A surface made largely of β-strands poses an awkward problem for a binder. Its exposed backbone groups give up water only at a cost unless they find new hydrogen-bond partners, while its side chains form an uneven relief of polar and nonpolar patches that must be matched at the same time. The site considered here, on a Meta domain protein from Capnocytophaga, was such a surface.

The target had this sequence: MKKIKFLMLLSVAIGLGSCNTARVNSNSLQGEWQLVTMGTTAVTAEAQPTLKLNVKEMKVNGSDSCNTFMGGIVKVSDNELVFSDLASTLMLCPDKMEVADAFGSAMKKVAKYEVKNEQLLLKDDKGTVLLTFAKK

The starting design was a 78-residue minibinder: STLRVIVEVDDDDAPPRIYEVPRDGDEAIVPINVDDDDDPDDTVAVRINLGRFDSRDWWFDFPFAGRTVRLRILPAAN

Modelled complex:
Amino acid sequence: MKKIKFLMLLSVAIGLGSCNTARVNSNSLQGEWQLVTMGTTAVTAEAQPTLKLNVKEMKVNGSDSCNTFMGGIVKVSDNELVFSDLASTLMLCPDKMEVADAFGSAMKKVAKYEVKNEQLLLKDDKGTVLLTFAKK
Amino acid sequence: STLRVIVEVDDDDAPPRIYEVPRDGDEAIVPINVDDDDDPDDTVAVRINLGRFDSRDWWFDFPFAGRTVRLRILPAAN
Repeated sequence: MKKIKFLMLLSVAIGLGSCNTARVNSNSLQGEWQLVTMGTTAVTAEAQPTLKLNVKEMKVNGSDSCNTFMGGIVKVSDNELVFSDLASTLMLCPDKMEVADAFGSAMKKVAKYEVKNEQLLLKDDKGTVLLTFAKK
Repeated sequence: STLRVIVEVDDDDAPPRIYEVPRDGDEAIVPINVDDDDDPDDTVAVRINLGRFDSRDWWFDFPFAGRTVRLRILPAAN
């Protein structure tokens, strides 16, 4: 009886430890990120989108290099990240619209993430890397 | 239908402003002037899209014209 109780307690503790480890992964999203790669193409220094994630408040904002965007985080887990549709300012930046449009289109497809070596990878629902950020 | 938005500016003594703008499907455009004047340098248009977002309590802060602007989306009018 006592030995069985100890084994059950150990199993529960192992399960709880695993849950705690999983939640640490989503906390690594917190902060400011600078886009370095869109798909396989490196972005230029003059047109670098940014991303600020606040997992505590479930908020996202940043720049697509031309306009400021803002919105909510609808879902976040160990590997899932889903944004609301985003609000944005509507300025016209002739030399930056291609980067801004491609970034915005990629952001709409984001469904998964990975944080590794101070890089944030945003992925579609199939796990294809859409955007790679460096920590600011 | 319409979208209702509260706009608050961090340095403004005026009460929060309520905008009611046309809604085209899940999209709406809110023209904002941070000083409530006709100066185009104080004006920015914000496009809002609610396709995956139905926020009665959600709000957004963004910098514009040296100010912090808060947009808060209200429930759709019935």

Every structure and every effect on binding described here came from computer prediction, with nothing measured at the bench.

In the starting model, the binder's fourth strand ran alongside the target, with backbone hydrogen bonds from binder A45 to target L90 and from binder R47 to target S88. Its fifth strand laid W58, F60 and F62 across the target's T68, M70, G71 and G72. Each step was compared with the parent sequence, meaning the best design up to that point.

The first step changed E to V at position 27, in the binder's third strand, where the glutamate had no lasting contact with the target. The predicted effect was negative, and the variant could not be placed on the target with confidence. Valine generally suits strands, and the contacts did not explain the loss.

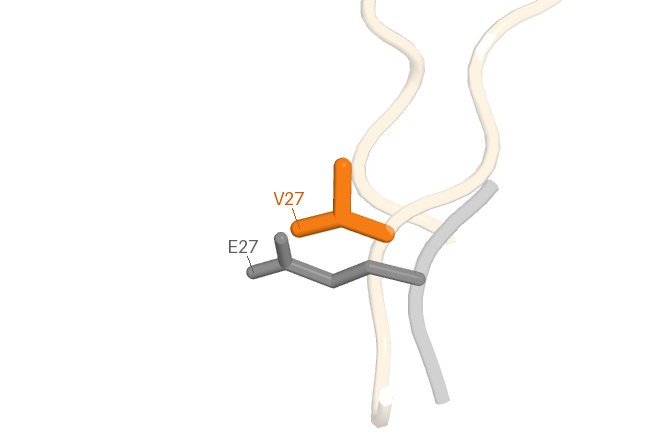
E to V at binder position 27, overlaid on the earlier pose with no target residue in range; close-ups show old side chains in gray, new ones in orange and target residues in blue. The close-ups each come from a single predicted structure, whose polar contacts are dashed; the text goes by what most predictions agree on, which may be fewer bonds.

Further along that strand, N to Q at position 33 lengthened an amide that likewise lacked a steady target partner. This too had a negative predicted effect. No reliable binding geometry emerged, for reasons the interface did not reveal.

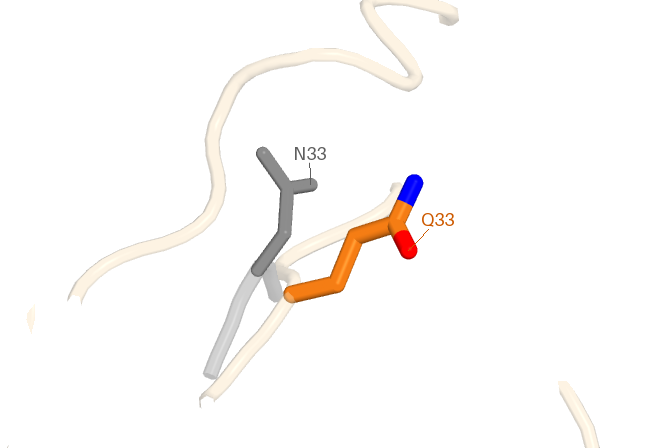
N to Q at binder position 33, overlaid on the earlier pose, with no target residue near enough to draw.

The next step combined F to D at position 53 with F to I at position 60. Binder F53, in a loop, had no regular contact, whereas F60 rested on target M70 and G71. For the pair, the predicted effect was negative, and the binder's placement became uncertain. A branched isoleucine may cover the flat surface at a glycine less well than a ring does, although the new charge could also have contributed.

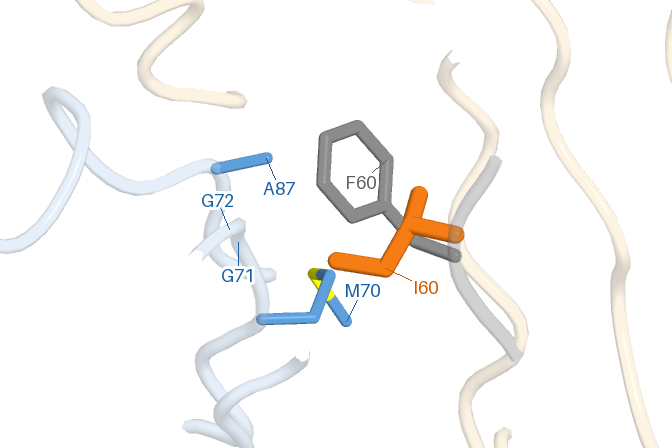
F to I at binder position 60, overlaid on the earlier pose beside target M70, G71, G72 and A87.

The substitution of I to L at position 29 moved a branch point in a side chain that leaned against target L90. Its predicted effect was negative, leaving no well-defined complex. Isoleucine branches next to the backbone and favors strands more than leucine does, so either the third strand or its fit to L90 may have suffered.

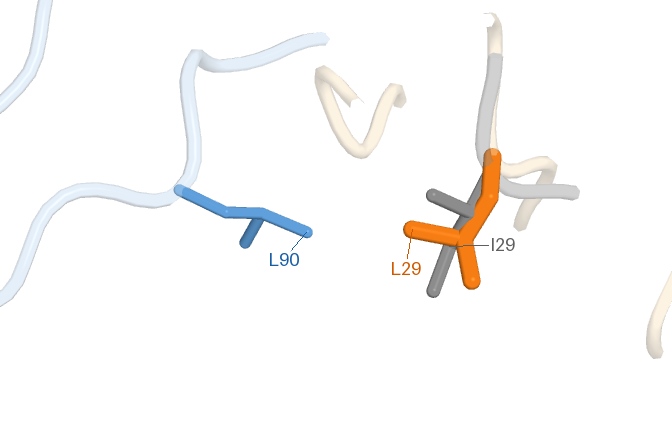
I to L at binder position 29, overlaid on the earlier pose next to target L90.

In the fourth strand, A to L at position 45 came with V to Y at position 46. Binder A45 both touched target L90 and paired with its backbone, while V46 only grazed target S88 and T89. The predicted effect was strongly negative. Without a trustworthy pose, no new contacts could be assigned, but added bulk at either position plausibly obstructed the close approach that backbone pairing requires.

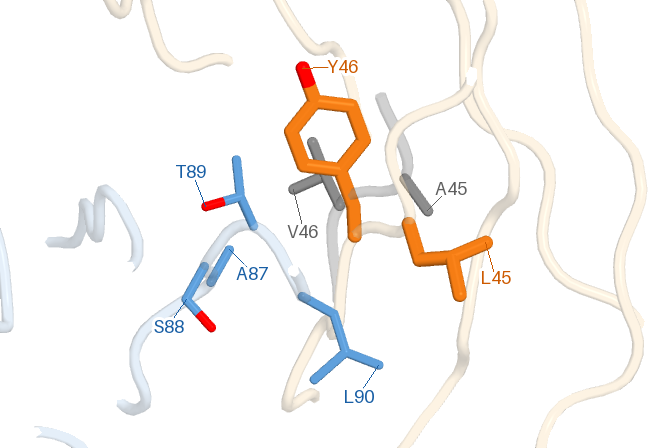
A to L at binder position 45 and V to Y at position 46, with target A87, S88, T89 and L90.

Another step joined V to A at position 44 with F to Y at position 60. The valine had lain against target T89, and the phenylalanine against M70 and G71. Together they had a negative predicted effect, and the model settled on no convincing arrangement. Alanine may have left a gap, or the tyrosine hydroxyl may have lacked a polar partner; the two could not be told apart.

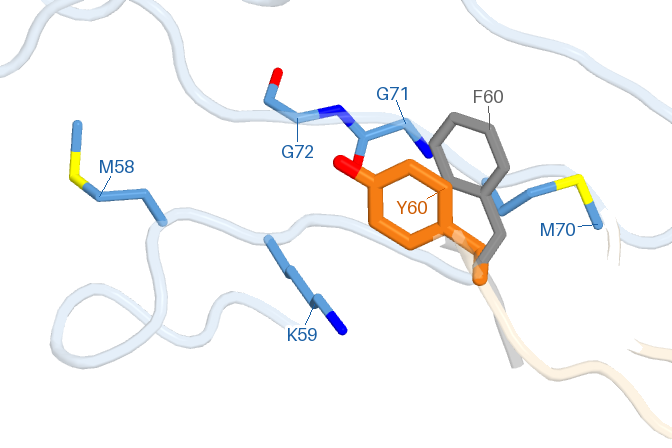
F to Y at binder position 60, with target M58, K59, M70, G71 and G72.

Still on the starting sequence, N to D at position 49 replaced an amide that sat against target D85. The predicted effect was neutral, and the substitution was not kept. Binder D49 retained that contact and formed a backbone hydrogen bond with target L86. Elsewhere, binder V46 met target T89, and binder R47 came near the similarly charged target K108. Charge repulsion may have cancelled the gains.

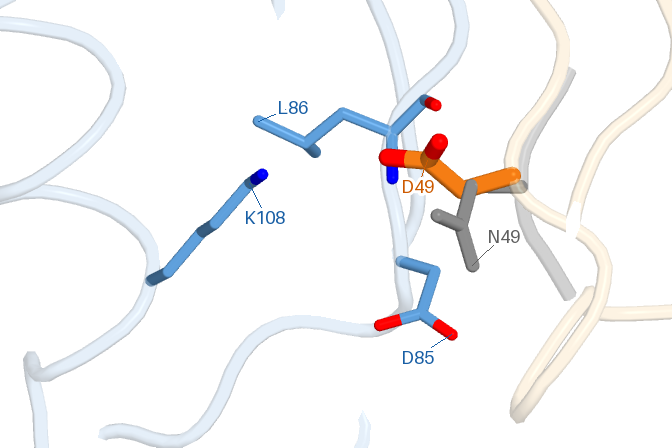
N to D at binder position 49, with target D85, L86 and K108.

In the adjoining loop, R to K at position 52 was paired with F to D at position 53. Binder R52 made a salt bridge and a backbone hydrogen bond with target D85 and also bonded to the backbone of target K108; F53 had no steady partner. The predicted effect was again neutral, so the parent sequence stood. Neither new residue engaged the target, binder W59 lost its hydrogen bond to target K59, and binder V44 reached target M91. The arginine's polar contacts thus seemed dispensable. The tolerance of D53 here also hinted that isoleucine at position 60 had been the trouble in the earlier pairing.

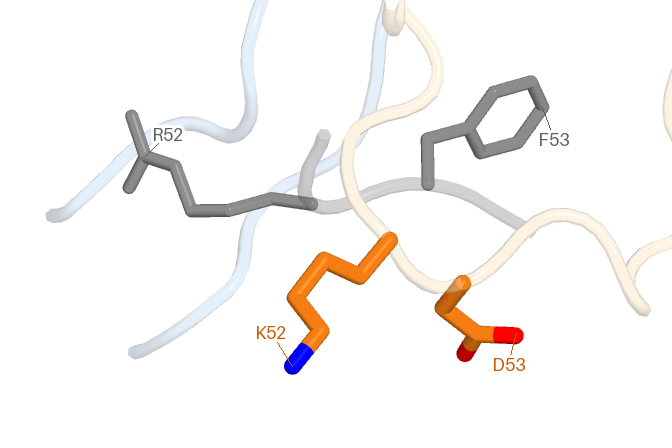
R to K at binder position 52 and F to D at position 53, with the old binder overlaid on the new pose and no target residue in range.

Then came N to P at position 49, again replacing the asparagine beside target D85. The predicted effect was positive, and this variant became the parent sequence. Binder P49 spread its contact across target D85, L86 and A87. Proline offers a compact nonpolar ring and restricts the backbone, which neither asparagine nor aspartate does, so it probably improved the fit while steadying the end of the strand.

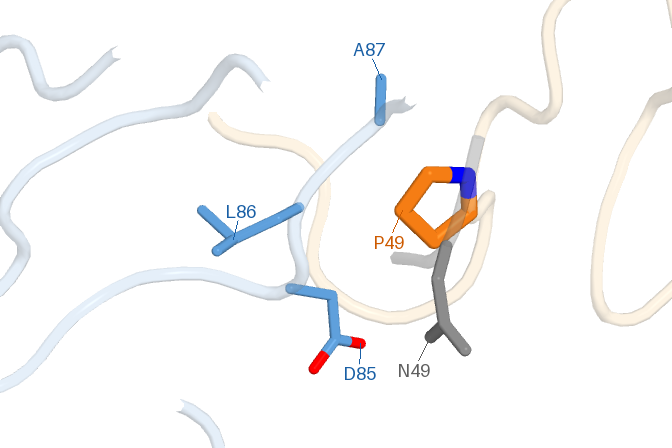
N to P at binder position 49, with target D85, L86 and A87.

On that background, E to D at position 20 accompanied R to L at position 52. Binder E20 had no persistent contact, and R52 by now only brushed target F83, S84 and D85. A positive predicted effect followed, and both substitutions were carried forward. D20 stayed unengaged, but L52 settled on target G71. Binder W58 gained target M70, while binder F60 left G71 and reached target T68 and F69. Leucine may have helped complete a nonpolar cover over this strand, although its contribution was not isolated.

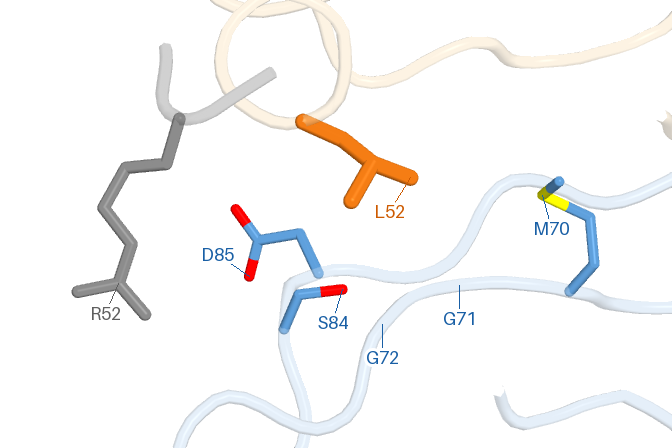
R to L at binder position 52, with the old binder overlaid on the new pose near target M70, G71, G72, S84 and D85.

The following step made R to E at position 47 and R to Y at position 56. Binder R47 paired with the backbone of target S88 and lay against L90, while R56 hydrogen-bonded to the backbone of target E57. Here the predicted effect was negative. E47 preserved the contacts at its position, but Y56 found no stable partner, and binder F60 lost touch with target A87. The cause may have been the missing hydrogen bond, or the extra net negative charge on an already acidic binder.

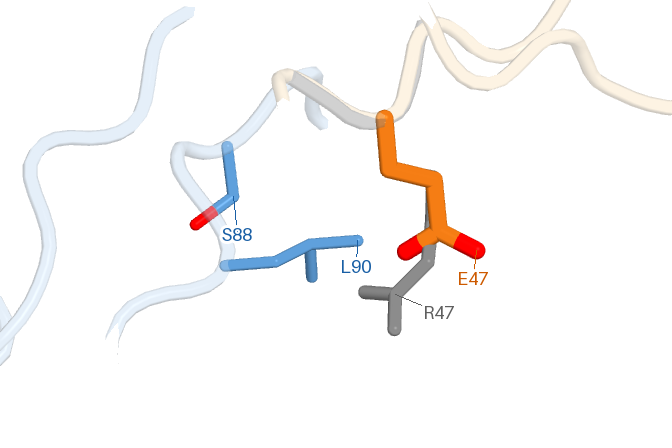
R to E at binder position 47, with the old binder overlaid on the new pose beside target S88 and L90.

Next, W to F at position 59 was combined with T to P at position 68. In this parent sequence, binder W59 only skimmed target K59 and M70, and binder T68, in the sixth strand, had no steady contact. The predicted effect proved positive, and both were retained. F59 made only glancing contact with target M70 and P68 made none that lasted, but binder D57 gained a backbone hydrogen bond to target K59. The benefit was probably indirect, through an adjustment of the binder's shape, and could have come from either substitution.

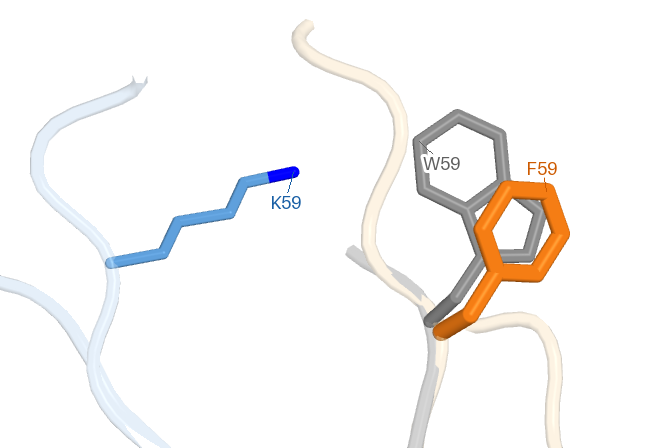
W to F at binder position 59, with target K59.

With L to Y at position 52, an aromatic ring replaced the leucine resting on target G71. The predicted effect was negative. Y52 lay against target G72 and S84 instead, binder F53 picked up target G71 and A87, and the hydrogen bond from binder D57 to target K59 disappeared. The larger side chain appeared to rearrange the loop at a cost that its new contacts did not repay.

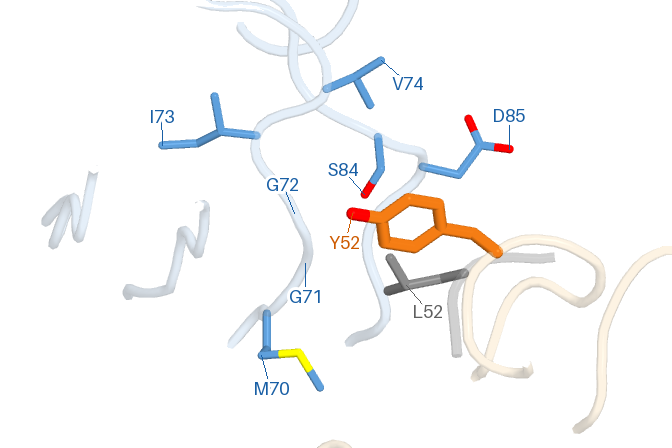
L to Y at binder position 52, with target residues including G71, G72 and S84.

A further step coupled D to W at position 57 with F to M at position 60. Binder D57 held the backbone hydrogen bond to target K59, and F60 sat among target T68, F69, M70, A87 and S88. This combination had a negative predicted effect. W57 kept the bond, and M60 kept those neighbors except T68. Binder I48 gained target A87 and binder D61 bonded to target T68, but binder V44, F53 and R56 parted from target M91, M70 and E57, respectively. Flexible methionine may have seated the binder less firmly than a ring, or the bulky tryptophan may have disturbed its loop.

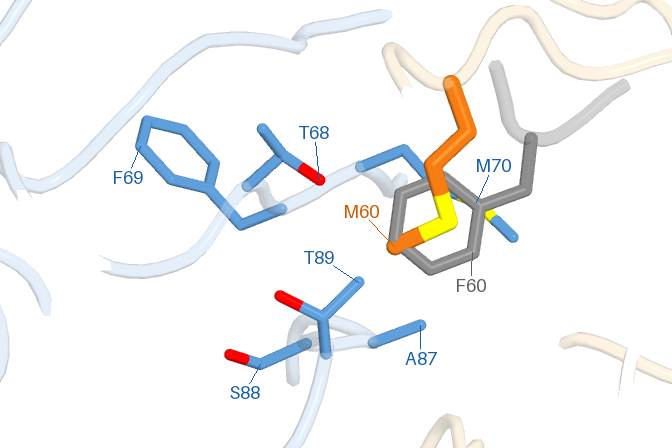
F to M at binder position 60, with target T68, F69, M70, A87, S88 and T89.

The substitutions A to S at position 28 and I to L at position 48 altered strand residues that had no consistent target contact. Their predicted effect was neutral, and neither was adopted. Binder L48 just reached target A87 and binder V46 met target T89, additions apparently too marginal to matter.

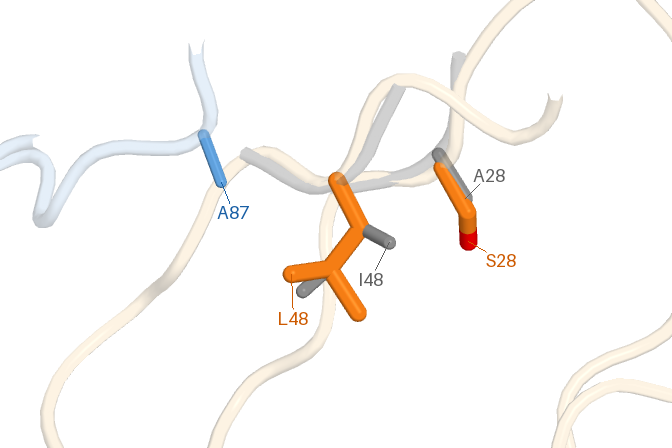
I to L at binder position 48 and A to S at position 28, with target A87.

Changing D to E at position 10 lengthened an acidic loop residue outside the interface. The predicted effect was negligible, and the parent sequence was kept. E10 also stayed clear of the target; binder V44 lost its contact with target M91, seemingly at little cost.

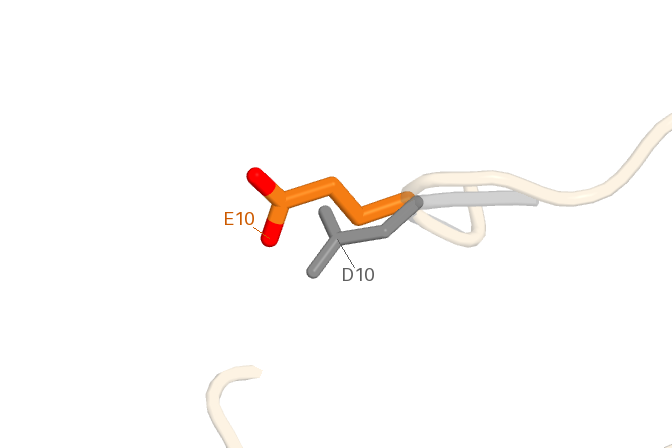
D to E at binder position 10, with no target residue near enough to draw.

In another loop, D to A at position 35 removed a charge that had no steady partner on the target. With a neutral predicted effect, it was not carried forward. The alanine was equally unengaged, suggesting that this charge mattered little to recognition.

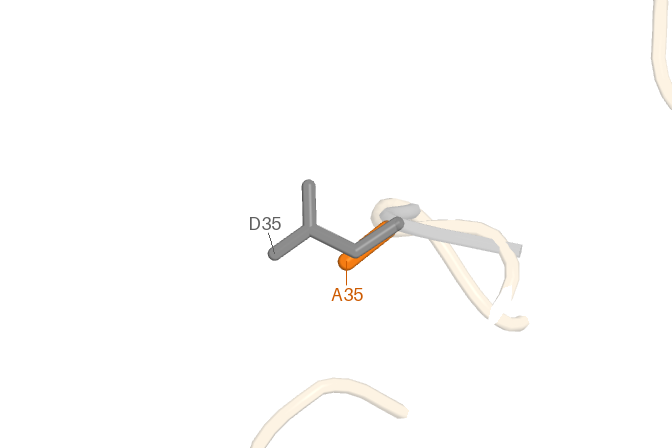
D to A at binder position 35, with no target residue in range.

The best design overall therefore carried E to D at position 20, N to P at position 49, R to L at position 52, W to F at position 59 and T to P at position 68. Relative to the start, their combined predicted effect was strongly positive, and the interface was modelled with confidence.

Its sequence was: STLRVIVEVDDDDAPPRIYDVPRDGDEAIVPINVDDDDDPDDTVAVRIPLGLFDSRDWFFDFPFAGRPVRLRILPAAN

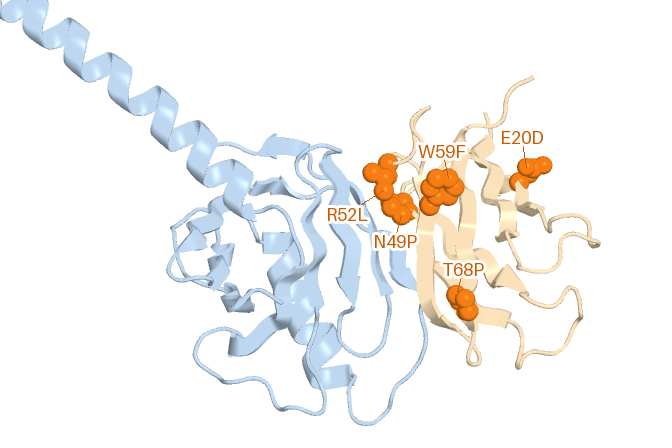
The final complex, with the target in pale blue, the binder in pale orange and the side chains that differ from the start as orange spheres.

For this target, the predictions favored a binder that combined backbone pairing with a close-fitting nonpolar cover. Binder A45 and R47 supplied the pairing to target L90 and S88, flanked by the β-branched I29 on target L90 and V44 on target T89 and M91. Proline suited position 49, against target D85 to A87, better than asparagine or aspartate did. Aromatic rings provided most of the cover: binder W58 over target K59 and M70 to G72, F60 between the target's T68 to M70 and A87 to S88 stretches, and binder F53, F62 and F64 on target M70, T89 and M91, respectively. Leucine at position 52 fitted over target G71, with no apparent need for a salt bridge to D85, while binder R56 and D57 added hydrogen bonds to target E57 and K59.

The predictions disfavored tyrosine at binder position 52, leucine at 29 and, for reasons unexplained, valine at 27 and glutamine at 33. On the less direct evidence of paired substitutions, they also argued against replacing F60, against giving up the arginines at 47 and 56 together and, most strongly, against bulky side chains at 45 and 46, where the two backbones met.